The target, a peptidase C39-like domain-containing protein from Erysipelotrichales: MARVLNSYLFPGTSIPSADEPGYHVQTLSPDDHTQDASDTFSRRCVQNIDDGYPVFAAVDLNALYPALAHANHMVIVIGYEKNKDQITSYYIIDPYPPVQDEVHRGLKQFTAQELVRAILVNEEPAYIW

The starting antibody Fv: VH: EVQLQQSGAELVKPGASVKLSCTASGFTFTDSQMHWVKQRPEKGLEWIGRINPKNGKIKYDPKFQDKATITADTSSNTAYLQLSSLTSEDTAVYYCAGFKRHSLLYWGQGTTLTVSS VL: DIQMTQSPASLSASVGETVTITCRASGNIIQLLAWYQQKQGKSPQLLVYNTNNLADGVPSRFSGSGSGTQYSLKINSLQPEDFGSYYCQHGYDKPLTFGGGTKLEIK

Computed backbone of the complex, before any changes:
Amino acid sequence: MARVLNSYLFPGTSIPSADEPGYHVQTLSPDDHTQDASDTFSRRCVQNIDDGYPVFAAVDLNALYPALAHANHMVIVIGYEKNKDQITSYYIIDPYPPVQDEVHRGLKQFTAQELVRAILVNEEPAYIW
Amino acid sequence: EVQLQQSGAELVKPGASVKLSCTASGFTFTDSQMHWVKQRPEKGLEWIGRINPKNGKIKYDPKFQDKATITADTSSNTAYLQLSSLTSEDTAVYYCAGFKRHSLLYWGQGTTLTVSS
Amino acid sequence: DIQMTQSPASLSASVGETVTITCRASGNIIQLLAWYQQKQGKSPQLLVYNTNNLADGVPSRFSGSGSGTQYSLKINSLQPEDFGSYYCQHGYDKPLTFGGGTKLEIK
């Protein structure tokens, strides 16, 4: 996905290194220190959203919606709520019609811990930032 | 089918060292972390540590840091637990386990270690 | 490091009863919590992962719940094969500590 986004937004660009402009892929591992990974995700969400760019998160569908089966799923992080420099919740767009409703469409709000957990428990934990 | 086959029971003297083994089959060895768990009689389960065979990274519970040494051999799909300076407190069943879904999904049959003079 | 406090340490119940075992974590583990069953003389077996997901082959009479620091395992309509020991474990950060265990015995 990141290569497709970058080729559309920044023609001729592939996946950049972390300190270059454009969208980046971050994968997560059971070797990661969970708190450090969560803090990094939080910081990158703030940076991207404040700059007018979303973050794309690969999540376990069941982790966000317990009535649904496990599946590698994509949500678009477009906003956050913060208290004293700590993100308390995220606003996401979920493009999956079965979880949408007539009032909010695909807009959902999850606590910071709910979203981070959903990324971590996914079969292939990753996000695009 | 995933299998974790552990080495046989050990009877050793205090002060000695022992090396227990755990051989994996039915999955790609480098795609999982190998964990070690201790269970003494009448005691619960205690997490000792783990190794990631792909990159060699090891983590121990601090209380086992000076007792245990975990290694892996990717050519034989085998993880090892070495225990040093054995005392009666090391008498236990030792399990290896494969990590998936933030939990220990696959378990070996256990190796009984008896430390006796 | 996160410590797990499991209760009760032992529990007597009859076939057909419903029982609940609880675990408290010393810090938020964001529902990264597993439950294991260990029958006498056997290796532990995973029952529940990530708080509320049943491992393959585990009967639906088992259910897990909880969030933050408080978690529980519920066993509805106990069967003879359910007696044994139960352990919780967090999967948040190393060390991956276990609860002290619950021995479930037939009354």

The site combines target loop residues P30 to H33 and H70 with a helical surface carrying T34, Q35, Q113, V116, R117, L120 and V121. Heavy-chain Q33, R50, N52 and N55 surround target D31, while the light chain covers most of the helical surface.

Numbering runs sequentially along each chain, without an antibody scheme. Every structure and binding effect described here is a computational prediction, not a measurement. Each mutant is built on the best design so far, the baseline.

## Light-chain I30W and L32F

Light-chain I30 rests against target Q113 and R117, while light-chain L32 only grazes target R117, L120 and V121. Against the baseline, I30W with L32F is predicted to bind more strongly, and both edits are kept. The tryptophan spans target T34, Q113 and V116 and makes a backbone hydrogen bond with R117; the phenylalanine settles onto R117, L120 and V121. Larger rings probably fill this surface better, though the credit cannot be divided here.

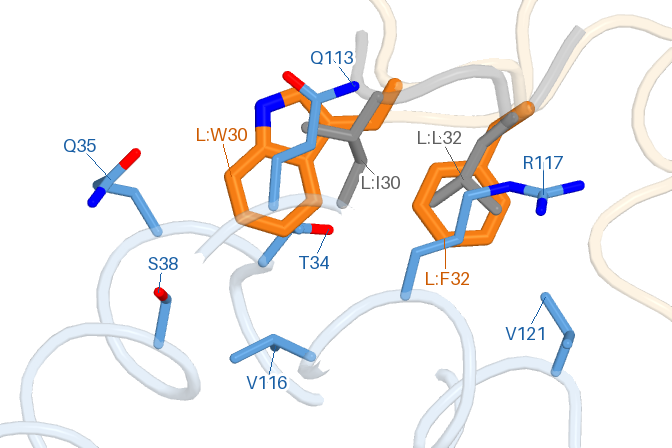
Light-chain I30W and L32F, old side chains gray and new ones orange, with target T34, Q113, V116, R117 and V121 in blue. Dashes in these pictures mark polar contacts in a single prediction; only those that persist from model to model count as bonds in the text.

## Light-chain W30I

This edit restores isoleucine where tryptophan meets target T34, Q113, V116 and R117, leaving light-chain F32 in place. Computationally, the mutant binds far less favorably than the baseline. No reliable pose emerges, but the tryptophan appears important, at least alongside the phenylalanine.

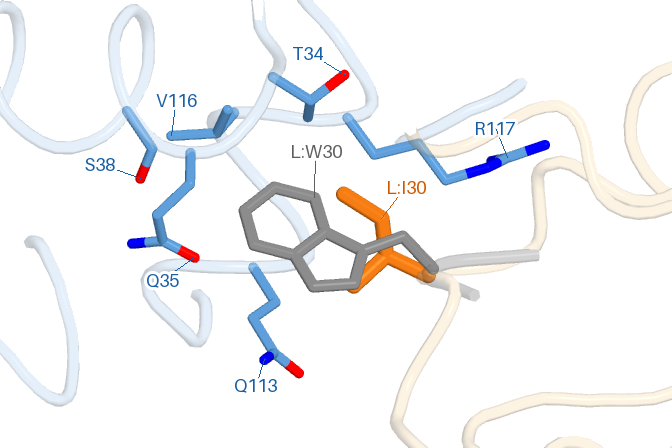
Light-chain W30I beside target T34, Q113, V116 and R117.

## Light-chain F32W and Y92H

Light-chain F32 covers target R117, L120 and V121, and light-chain Y92 leans on target T34 with a backbone hydrogen bond. F32W with Y92H is worth a look, because it greatly impairs predicted binding. The complex cannot be placed with confidence, and either edit could be responsible.

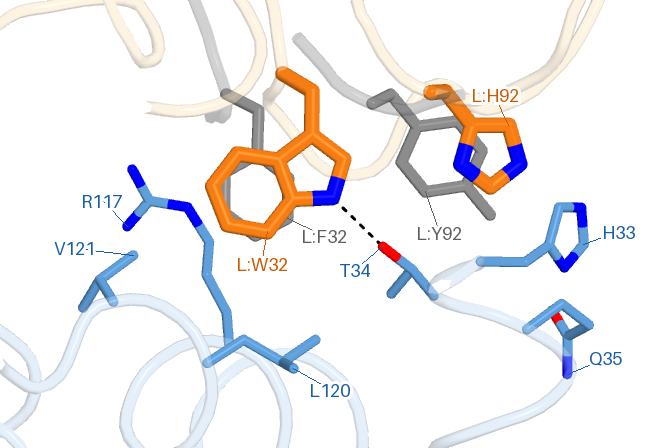
Light-chain F32W and Y92H with target T34, R117, L120 and V121.

## Light-chain N50G

Light-chain N50 makes a backbone hydrogen bond with target R117. Versus the baseline, N50G is predicted to be far weaker. There is no dependable pose to inspect; glycine may loosen the loop, but that is conjecture.

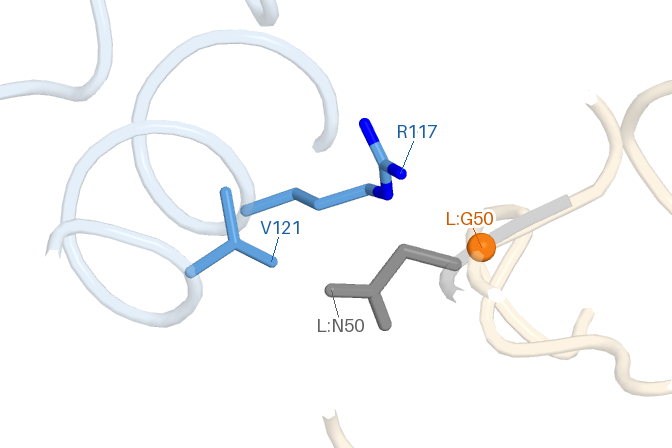
Light-chain N50G near target R117 and V121.

## Light-chain Y92S

Serine replaces the tyrosine that lies against target T34 and shares a backbone hydrogen bond with it. Computed binding compares unfavorably with the baseline. That bond survives, but the packing goes, as do hydrogen bonds from light-chain D93 to target T34 and from heavy-chain H102 to the target L120 backbone. Serine is probably too small to support this edge.

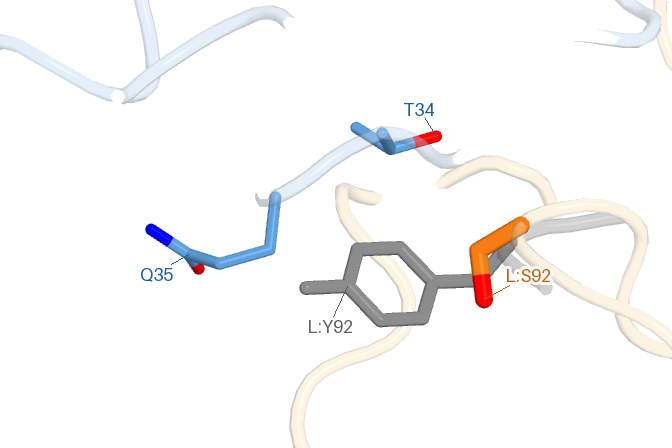
Light-chain Y92S beside target T34 and Q35.

## Light-chain Q31E

Light-chain Q31 lies along target R117. Q31E deserves a look, because it improves predicted binding, and it joins the baseline. The contacts are unchanged and no salt bridge appears, so the likely benefit is a general attraction between glutamate and the positively charged arginine.

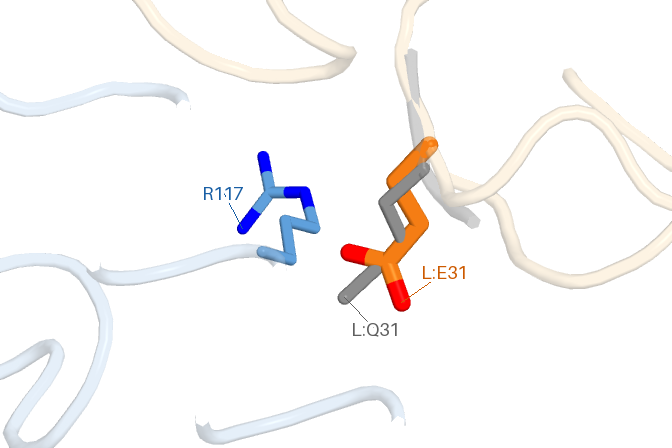
Light-chain Q31E beside target R117.

## Light-chain N52D

Light-chain N52 has no persistent contact with the target. Against the baseline, N52D gives weaker predicted binding. The aspartate finds no partner either, and although heavy-chain Q33 and H102 gain packing against target D31 and P30 respectively, the contacts do not explain the loss.

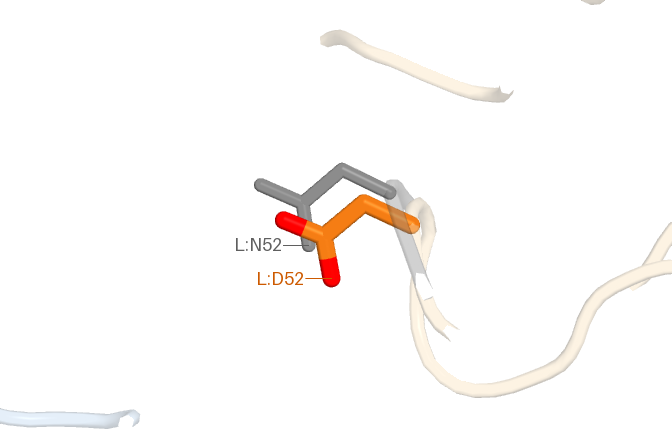
Light-chain N52D, with no target residue close enough to draw.

## Heavy-chain H102Y

Heavy-chain H102 hydrogen-bonds to the backbone of target L120. Computationally, H102Y binds comparably to the baseline, so histidine stays. Tyrosine keeps the bond and adds packing against target P30, L120 and V121, but light-chain D93 loses a hydrogen bond to target T34. The changes may roughly cancel.

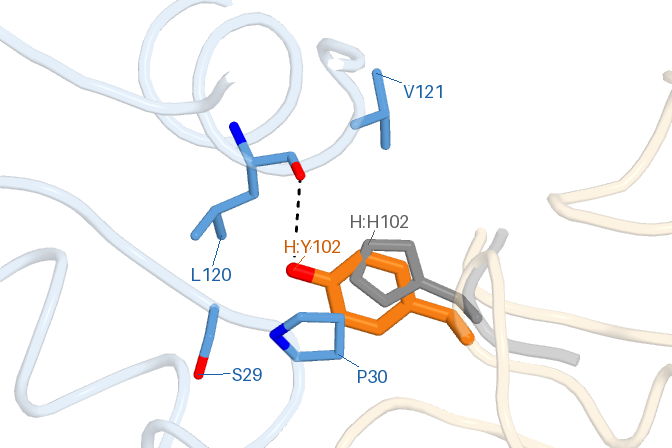
Heavy-chain H102Y among target P30, L120 and V121.

## Heavy-chain H102M

Methionine now replaces the histidine bonded to the target L120 backbone. The edit merits attention, because it severely impairs modelled binding. Methionine holds no lasting contact, heavy-chain N55 gains a hydrogen bond to target D31, and light-chain D93 loses one to target T34. Tyrosine tolerated that same loss, so a ring able to hydrogen-bond is probably what matters.

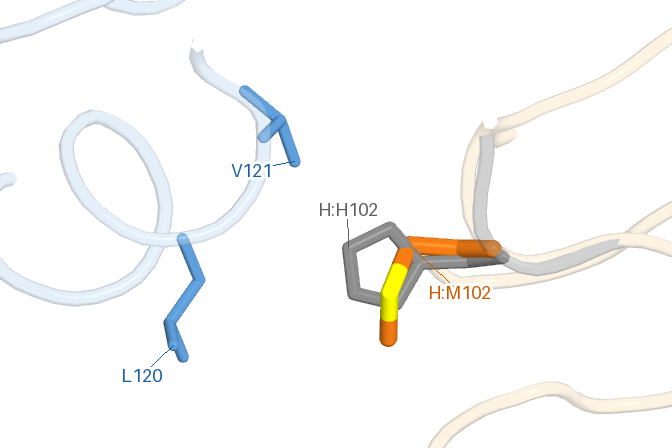
Heavy-chain H102M near target L120 and V121.

## Light-chain G91V

Light-chain G91 does not steadily touch the target. Relative to the baseline, G91V is predicted to bind much more weakly. Valine makes no stable contact either, leaving the result unexplained; perhaps the loop needs glycine's small size or backbone freedom.

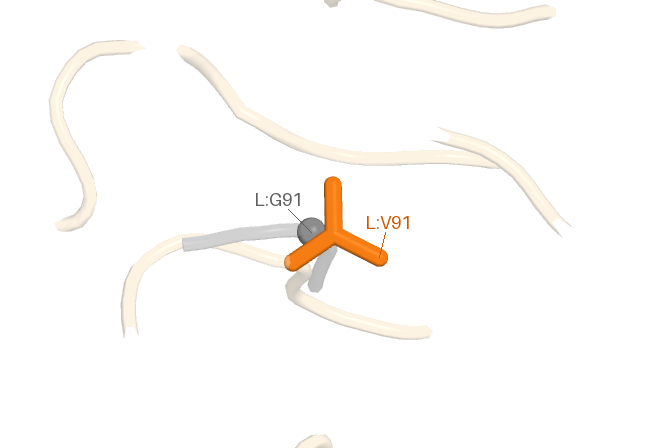
Light-chain G91V, with no target residue near enough to show.

## Heavy-chain F99W

Heavy-chain F99 sits against target P30. In the computation, F99W binds less favorably than the baseline. Tryptophan still meets the proline and heavy-chain H102 gains contact with target V121, but light-chain W30 loses its packing against target R117. The bulkier ring may shift how the Fv sits.

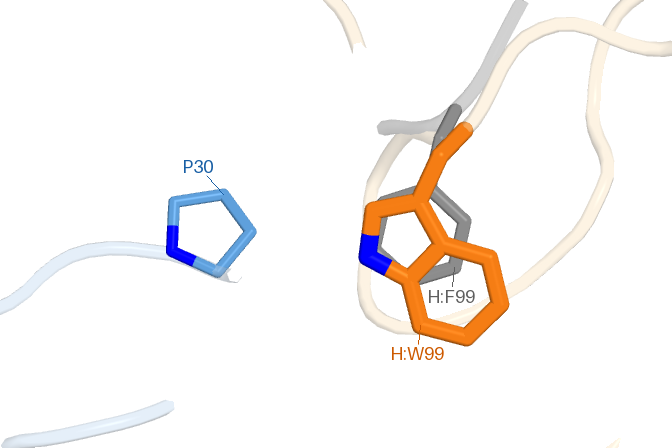
Heavy-chain F99W beside target P30.

## Heavy-chain R50K

Heavy-chain R50 forms a salt bridge with target D31. R50K is worth noting, because it improves predicted binding, and it is carried forward. Lysine keeps the bridge, while light-chain D93 loses a hydrogen bond to target H33. These contacts do not account for the gain, though a slimmer cation may fit better.

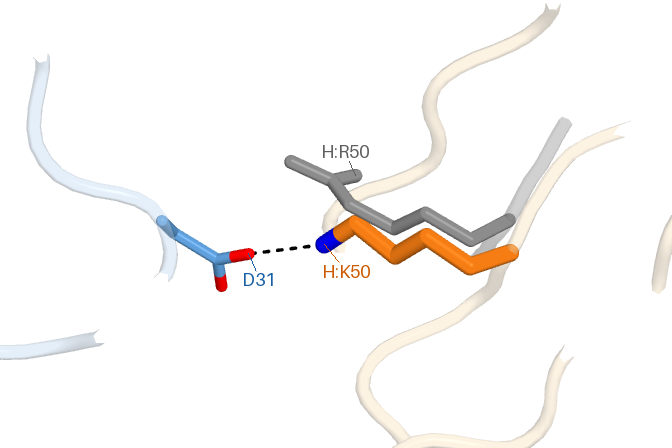
Heavy-chain R50K beside target D31.

## Light-chain N53Y and Y92L

Light-chain N53 hydrogen-bonds to target H70, and light-chain Y92 rests on target T34. Against the baseline, N53Y with Y92L is predicted to be far weaker. Yet the new tyrosine hydrogen-bonds to target D60 and touches D60, H70 and V121, and the leucine still meets T34. Light-chain E31 even gains a salt bridge to target R117, and light-chain N50 engages target R117 and V121. The contacts offer no explanation, and neither edit can be singled out.

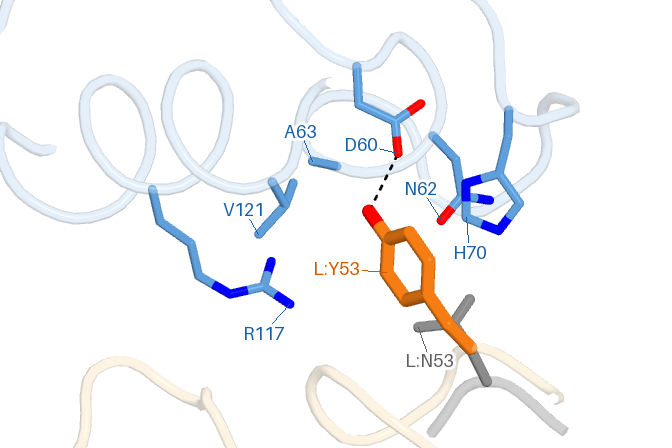
Light-chain N53Y among target D60, N62, H70 and V121.

## Light-chain E31Y

Tyrosine replaces the glutamate lying along target R117. Computationally, this mutant binds much less favorably than the baseline. Its pose is uncertain, but the result fits a preference for a modestly sized acid beside the arginine.

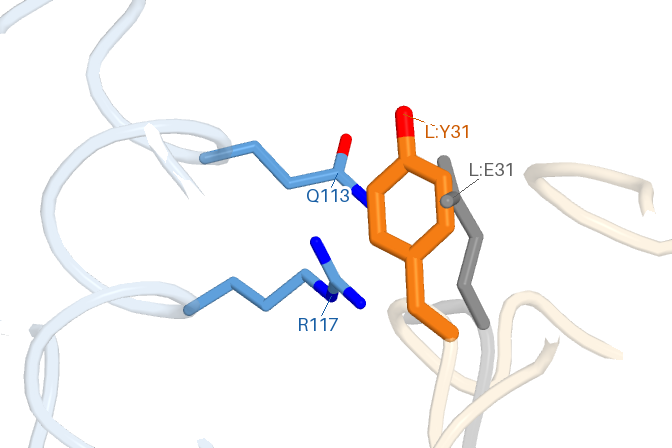
Light-chain E31Y near target Q113 and R117.

## Light-chain W30I on the current baseline

Light-chain W30 now contacts target T34, Q113, V116 and R117. W30I is worth a look in this setting, because it sharply impairs predicted binding. Isoleucine retains target Q113 and R117, including the backbone hydrogen bond, but misses T34 and V116, which suggests that the ring's reach matters. Light-chain K94 also loses its salt bridge to target D31, and new contacts from heavy-chain N52 and light-chain Y92 apparently do not compensate.

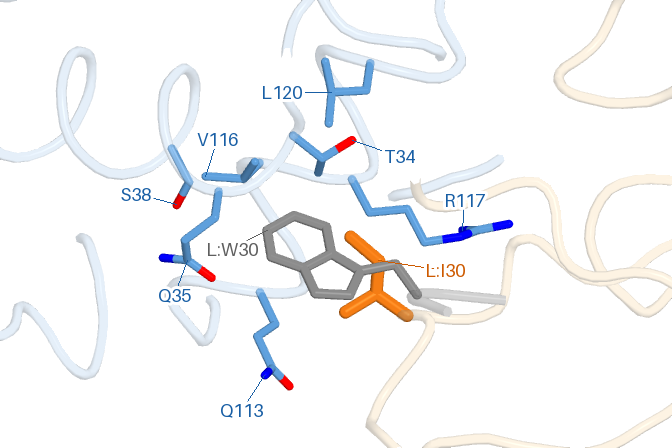
Light-chain W30I with target T34, Q113, V116, R117 and L120.

## Light-chain N50D

In this baseline, light-chain N50 only brushes target R117 and V121. By comparison, N50D gives far weaker predicted binding. Aspartate remains just as peripheral, light-chain Y92 gains a backbone hydrogen bond with target T34, and light-chain K94 loses its bridge to target D31. Partly burying an unpaired charge may be the cost.

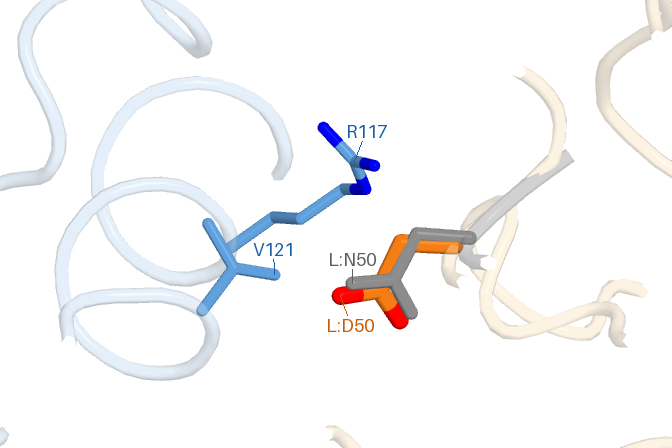
Light-chain N50D near target R117 and V121.

## Light-chain W30F and N50R

Light-chain W30 spans target T34, Q113, V116 and R117, while light-chain N50 skims target R117 and V121. Computed binding for W30F with N50R is far less favorable than the baseline's. No trustworthy pose results. A smaller ring or repulsion from target R117 could each contribute, but they cannot be separated.

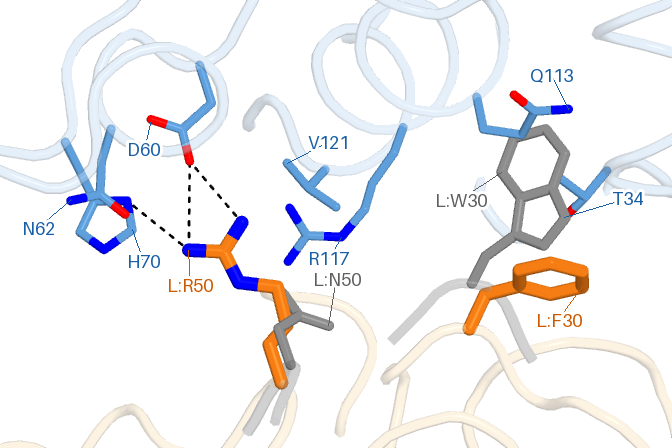
Light-chain W30F and N50R with target T34, Q113, R117 and V121.

## What this target wants

The best design carries light-chain I30W, Q31E and L32F with heavy-chain R50K: VH: EVQLQQSGAELVKPGASVKLSCTASGFTFTDSQMHWVKQRPEKGLEWIGKINPKNGKIKYDPKFQDKATITADTSSNTAYLQLSSLTSEDTAVYYCAGFKRHSLLYWGQGTTLTVSS VL: DIQMTQSPASLSASVGETVTITCRASGNIWEFLAWYQQKQGKSPQLLVYNTNNLADGVPSRFSGSGSGTQYSLKINSLQPEDFGSYYCQHGYDKPLTFGGGTKLEIK

It is predicted to bind far better than the start, with a confidently modelled interface.

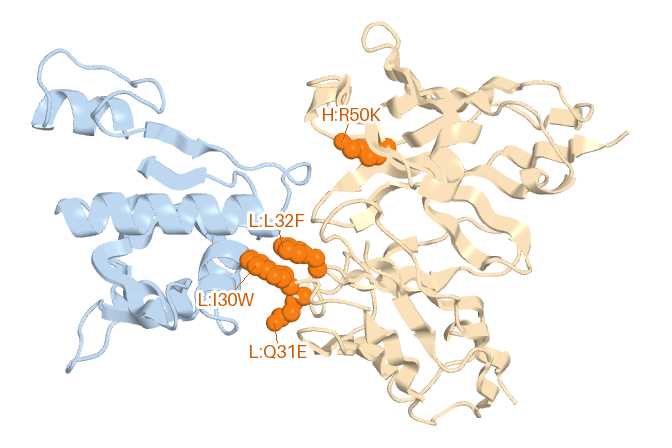
The whole final complex, target pale blue and binder pale orange, with side chains that differ from the start as orange spheres.

On the target's helical surface, the predictions favor a broad aromatic patch with an adjacent acid. Light-chain W30 reaches from target T34 to V116 and R117, light-chain E31 lies beside target R117, and light-chain F32 covers target L120 and V121, although its own contribution is not isolated.

Around target D31, they favor positive charges and hydrogen-bond donors: heavy-chain K50, Q33 and N52, plus light-chain K94. They also prefer phenylalanine at heavy-chain 99 against target P30, a hydrogen-bonding ring at heavy-chain 102, and tyrosine at light-chain 92 against target T34. Polar contacts complete the interface, with light-chain N28, N53 and D93 meeting target Q113, H70 and T34 respectively, and heavy-chain R101 pairing with target E123.

The predictions argue against shrinking light-chain W30 or Y92, enlarging heavy-chain F99, or assuming that light-chain N50, N52 and G91 are free to change because they touch so little. An acid near target R117 is favored at light-chain 31 but not at 50, and extra contacts alone do not ensure better predicted binding.